# Exploring substitutions in a nanobody against a DUF86 protein

The target is a DUF86 domain-containing protein from Methanosarcinales, or possibly one domain of it. The site lies on its helices, where acidic side chains and a few arginines mix with hydrophobic ones.

Target sequence: MEIDQDVIESKLDIIERNLEFLDEFEYTDSEEFLGSYRGVQAAKYSLLEITECCIDIASHIIAVKSMGRAEEYRGMFHLLGEKGVIEKDLAERLGDLAGFRNLLVHRYGDVDNAVVLEMIQSELADVVEFERAVVRFVDRGQ

Starting nanobody: QVQLVESGGGLVQAEGSLRLSCLVSGDISDVLRMGWYRQAPGKQREFVARIYLSLPNKYADSVRGRFTISKDNSKKTLYLQMGSLQPEDTAVYYCRLLDRGSYWGQGTQVTVSS

The two are predicted to dock like this:
């Protein structure tokens, strides 16, 4: 079975749009970020969309390539690491991102917004590396 | 701190051809996304063509079959080969590089006369 490139591209476009938005917070200090309710809410939603797209891409690859089953989102990235789609250390860090997505979905009001800013400023490079690995996998494995 | 400089625009008759170039100040071999956009007078900027590293190139429906996007990593240059040009292709054409950040060129004018 072949990976649906339109599905991949659609998810990449959503990630791109949200990463562009989050770039405005790259140099924002904690006090400025925490003092902007609109900024915090928008940032949390953008992180959620990015993370969901990463999960959707992983789910699509796993299903189409019959890579097995994962019990939870963290297991999906672990499986991609085991199958050589992404580096294993990247798989671990993306599993941490999936954990943060679960926090956003289930404990939204309890999320430490300083951690949200930290994720924006230090962890989004992993998303770009995931996208790059996916694009290369699609090219090689088709 | 990435700089993009477009060139190759100009006046051309309908059915003519032009090749646009976008010189990038840094390495482009691993850039995830590069593309061309255009803005006609009084209209919103719109997508024209995009390269996703190694995925198939993507084109707007209005230019599919007439335009070809490509890049030369050694020259750090993105290209847009435009054929079968029509008056409705008249616009300022912008080069875009999107990776961790978003960078735009200043644009180059393309005018297609009937």

All structures and binding effects here were computed, and none has been tested experimentally. Numbering runs sequentially along each chain, not by an antibody scheme. Each mutant was built from and compared with the current lead, the best design so far.

## R to V at position 96

The binder's R96, in CDR3, formed salt bridges with target E16 and E20. Valine was predicted to be damaging. The mutant had no reliable pose, perhaps because a short, neutral side chain cannot pair with those glutamates.

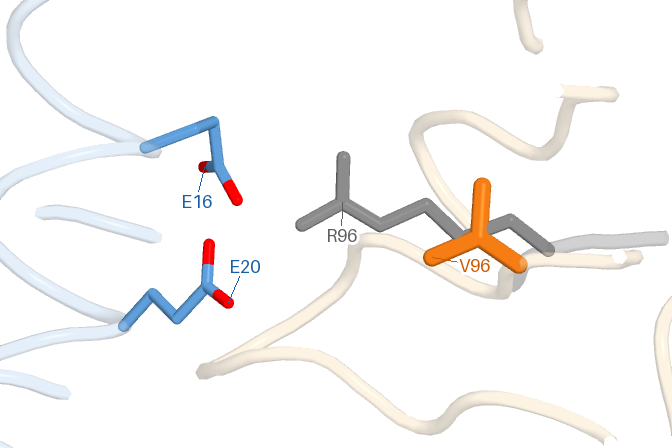
R to V at position 96 near target E16 and E20, with the old side chain gray, the new one orange and target residues blue. Here and below, any dashes link polar atoms that lie close in one sampled model; the text counts only contacts that most of the models share.

## R to K at position 33

In CDR1, R33 paired with target E16 and E131 and hydrogen-bonded to the backbone of L12. Lysine was predicted to be damaging, and its placement was uncertain. Positive charge alone was evidently insufficient.

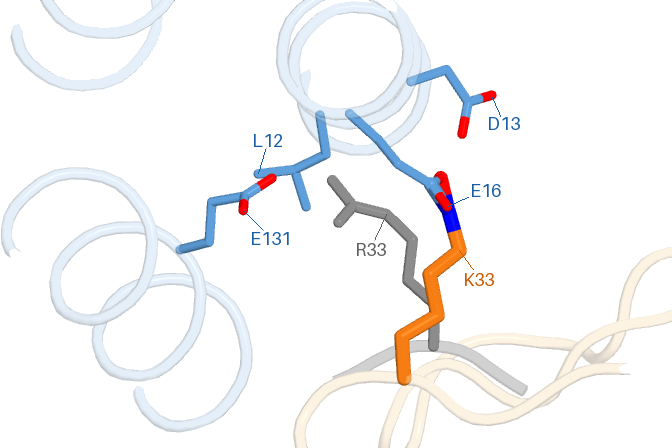
R to K at position 33 near target L12, E16 and E131.

## Y to W at position 52

Y52, in CDR2, rested against target L12 and hydrogen-bonded to D13. Tryptophan was predicted to be tolerated, with no real gain, so the lead stayed. It kept the L12 contact without the hydrogen bond, suggesting that either ring could cover this leucine.

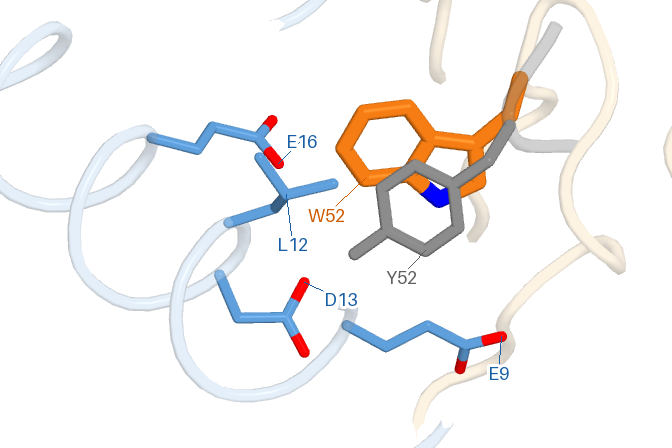
Y to W at position 52 near target L12 and D13.

## L to H at position 98

CDR3's L98 lay against target E16. Histidine was predicted to be advantageous and entered the lead. It hydrogen-bonded to E16 and also touched E20, so a polar ring may have suited these acidic neighbors.

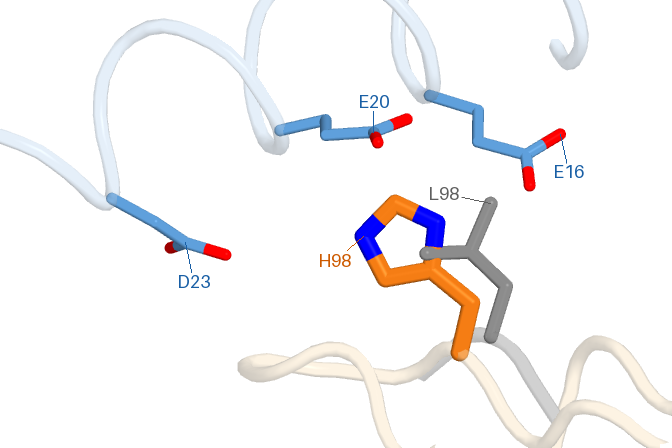
L to H at position 98 near target E16 and E20.

## L to F at position 55

L55, in CDR2, touched target Q5 and V135. The phenylalanine mutant, predicted to be advantageous, became the current lead. Its ring additionally reached I8, E9 and V138, probably covering more nonpolar surface.

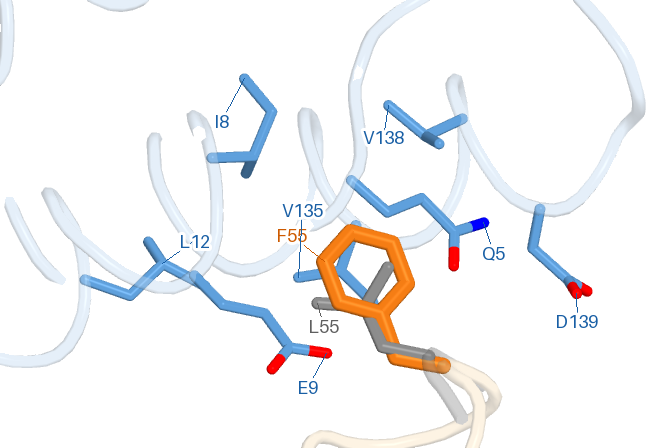
L to F at position 55 near target Q5, I8, V135 and V138.

## L to H at position 32

CDR1's L32 leaned on target E131. Histidine was predicted to be severely damaging. No dependable pose emerged, though a polar ring may fit poorly where leucine can pack against a glutamate's carbon chain.

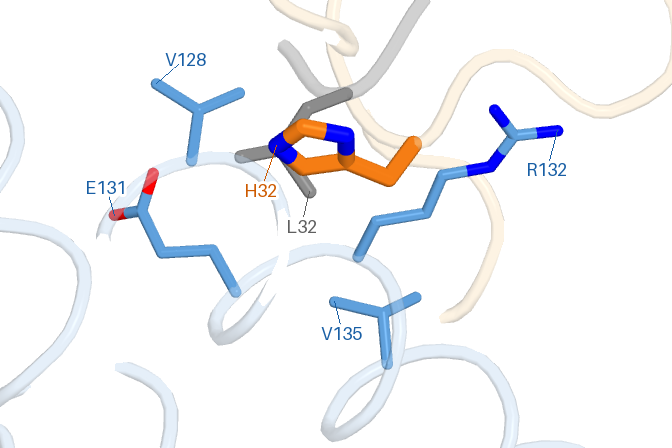
L to H at position 32 near target E131 and V135.

## L to F at position 32, R to L at position 50, R to Y at position 96

L32 touched target E131, while R50 paired with D13 and R96 with E16 and E20. The combination was predicted to be highly damaging and could not be placed reliably. Losing the arginines was a plausible cause, but the effects could not be separated.

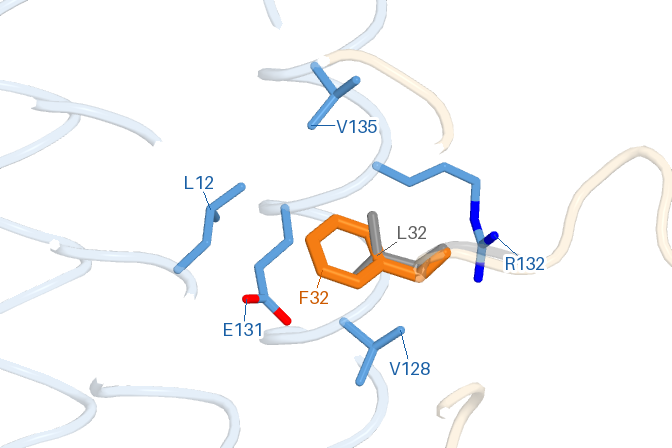
L to F at position 32 near target E131 and V135, with the mutant laid onto the earlier pose.

## D to N at position 30, F to R at position 55, S to R at position 102

D30 paired with target R132 and R136, F55 covered the patch around I8, and S102 only grazed E20 and D23. Together, the substitutions were predicted to be very damaging.

The pose shifted. N30 made hydrogen bonds in place of salt bridges, R55 paired with target E9, D13 and E16, and R102 paired with D23. The binder's R50 lost D13, and Y52 lost L12. New charge pairs apparently could not compensate for the disturbed interface.

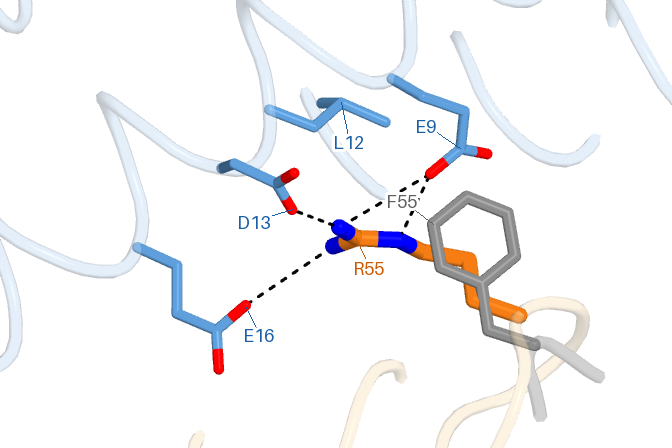
F to R at position 55 near target E9, D13 and E16, with the old binder laid onto the new pose.

## D to Y at position 99

D99, in CDR3, formed a salt bridge with target R132. The prediction for tyrosine was strongly damaging, with no trustworthy pose. Lost charge or added bulk could have been responsible.

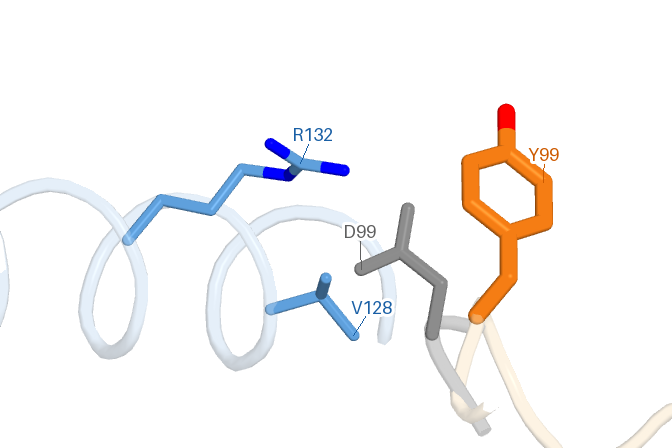
D to Y at position 99 near target V128 and R132.

## D to Q at position 30

D30 paired with target R132 and R136 and made a backbone hydrogen bond to R132. Glutamine was predicted to be tolerated, leaving the lead unchanged. Only the backbone bond survived, so the charge seemed dispensable, though new framework contacts with target E20 may have compensated.

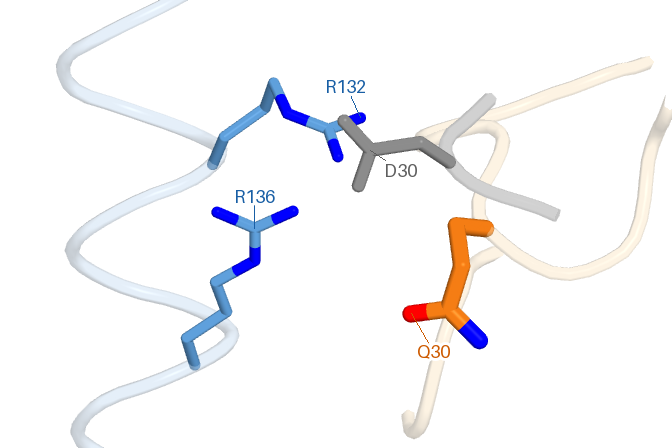
D to Q at position 30 near target R132 and R136.

## L to Y at position 53

CDR2's L53 nestled against target R132 and V135. Tyrosine was predicted to be severely damaging. The pose was unresolved, but the larger ring may have lacked room.

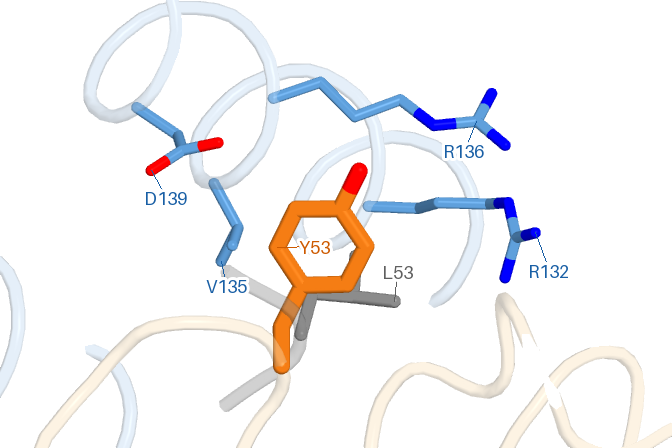
L to Y at position 53 near target R132 and V135.

## R to N at position 33, K to N at position 58

R33 touched target E16 and paired with E131, while K58 just brushed E9 and D13. This mutant was predicted to be highly damaging and had no convincing pose. Shortening both side chains and removing their charges may have left the acidic surface poorly matched.

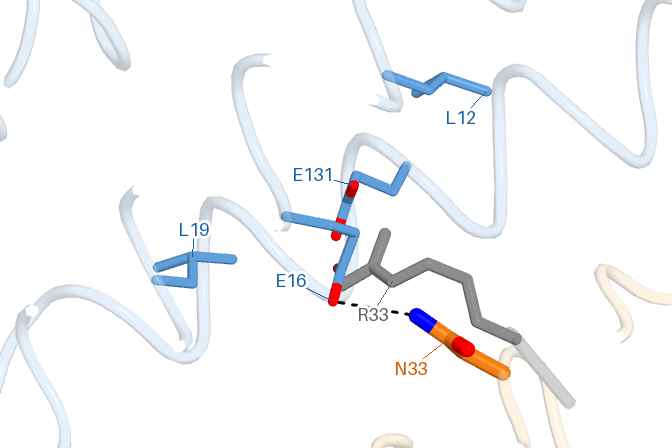
R to N at position 33 near target E16 and E131.

## R to Y at position 33, Y to W at position 52, S to Y at position 54

R33 contacted target E16 and E131, Y52 met E9, L12 and D13, and S54 hydrogen-bonded to D139. The trio was predicted to be advantageous and was carried forward.

Y33 lay against target E16, and Y54 against V135 and D139. W52 spanned L12, E16 and E131 while hydrogen-bonding to D13. Aromatic packing may have replaced the arginine's salt bridge. Tryptophan alone had made little difference earlier, and no single substitution could be credited.

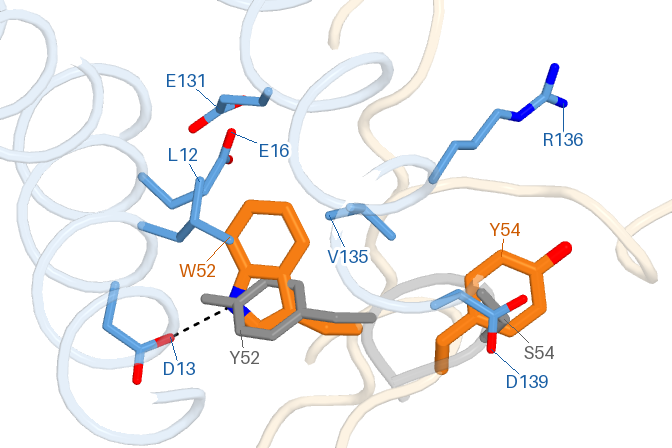
Y to W at position 52 and S to Y at position 54 near target L12, D13, V135 and D139.

## Y to E at position 54

Y54 rested on target V135 and D139. Glutamate was predicted to be strongly damaging. It lost V135 and put negative charge beside D139, making repulsion the likely reason.

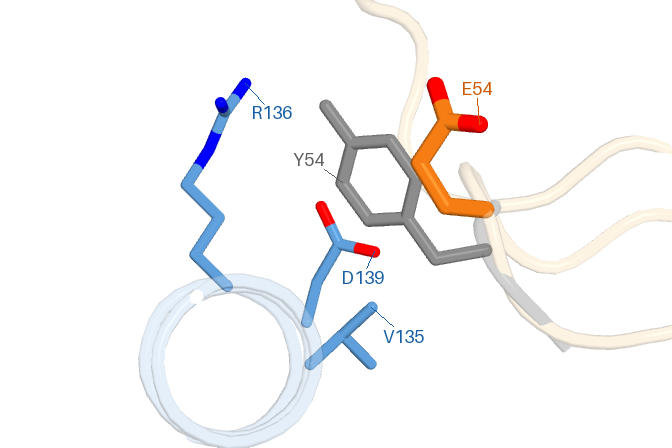
Y to E at position 54 near target V135 and D139.

## D to Y at position 30, Y to P at position 33

D30 engaged target R132 and R136, and Y33 touched E16. Predicted to be very damaging, the pair gave no reliable pose. Proline may have distorted CDR1, although the new tyrosine could also have contributed.

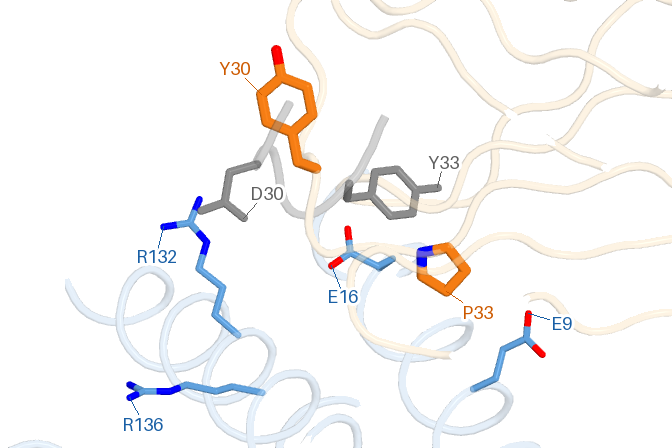
D to Y at position 30 and Y to P at position 33 near target E16, R132 and R136.

## S to R at position 102

By now, CDR3's S102 hydrogen-bonded to target D23. Arginine was predicted to be advantageous and joined the lead. It formed a salt bridge with D23 and took over contacts with L19 and V128 from the binder's H98. Its long chain and charged tip probably suited this mixed patch, a benefit the earlier triple mutant may have masked.

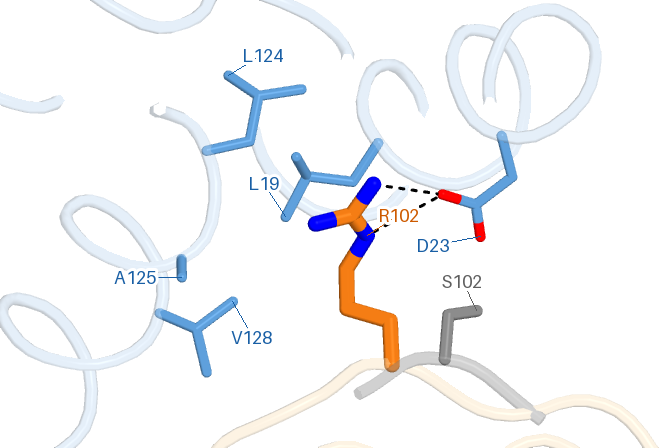
S to R at position 102 near target L19, D23 and V128.

## V to A at position 31

V31, in CDR1, scarcely reached target R132. Alanine was predicted to be tolerated but offered no advance and was not kept. It was equally peripheral, which probably explained the indifference.

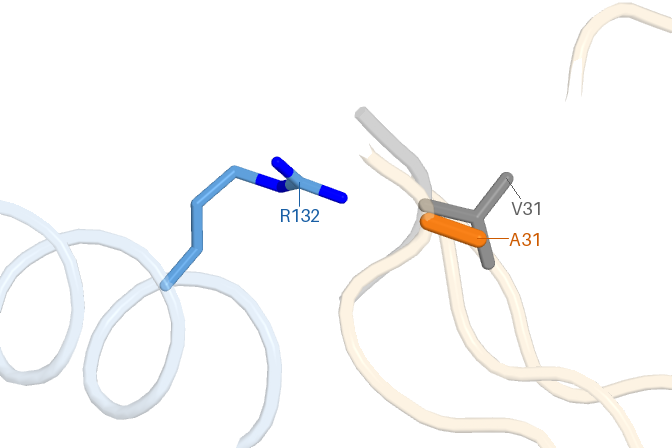
V to A at position 31 near target R132.

## Y to G at position 54, H to L at position 98

Y54 touched target V135 and D139, and H98 hydrogen-bonded to E16. This pair was predicted to be advantageous and became the lead. Both new residues made only glancing contact, while the framework's R45 gained a hydrogen bond to target E20's backbone. The contacts did not clearly explain the gain, though histidine may have mattered less once R102 was present.

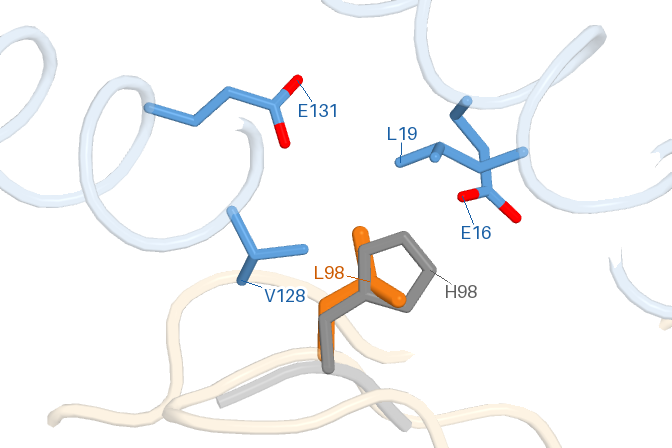
H to L at position 98 near target E16, L19, V128 and E131.

## What this target wants from a binder

That last mutant was the best overall, with a confidently modeled interface and far better predicted binding than the start. It carried Y33, W52, G54, F55 and R102, with position 98 back at leucine.

Final nanobody: QVQLVESGGGLVQAEGSLRLSCLVSGDISDVLYMGWYRQAPGKQREFVARIWLGFPNKYADSVRGRFTISKDNSKKTLYLQMGSLQPEDTAVYYCRLLDRGRYWGQGTQVTVSS

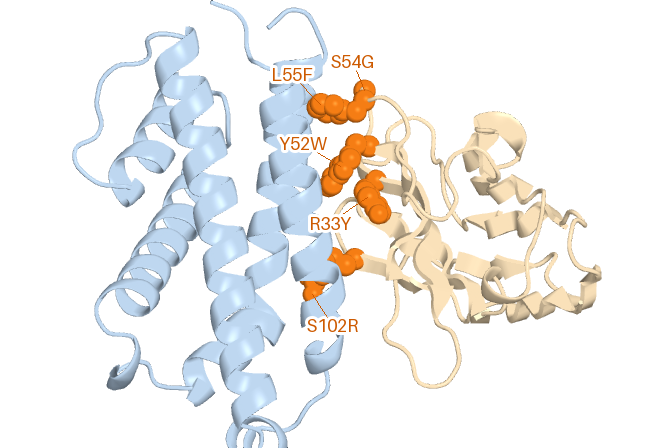
The final complex, with the target pale blue, the binder pale orange and side chains that differ from the start as orange spheres.

The predictions favored positive charge facing the target's acids: binder R50 and K58 at D13, R96 at E16 and D23, and R102 at D23, with its chain across L19, L124 and V128. In the opposite direction, the binder's D99 paired with target R132. Framework Y37, R45 and W104 added contacts around target E20.

They also favored aromatic packing, with binder F55 over target I8 and L12 and, introduced together, W52 over L12 and Y33 against E16. Leucines at binder positions 32 and 53 suited the surface around target V135, while positions 30 and 31 accepted modest changes.

The modeled results argued against histidine at binder position 32, lysine at 33, tyrosine at 53 or 99, glutamate at 54, and giving up the arginine at 96.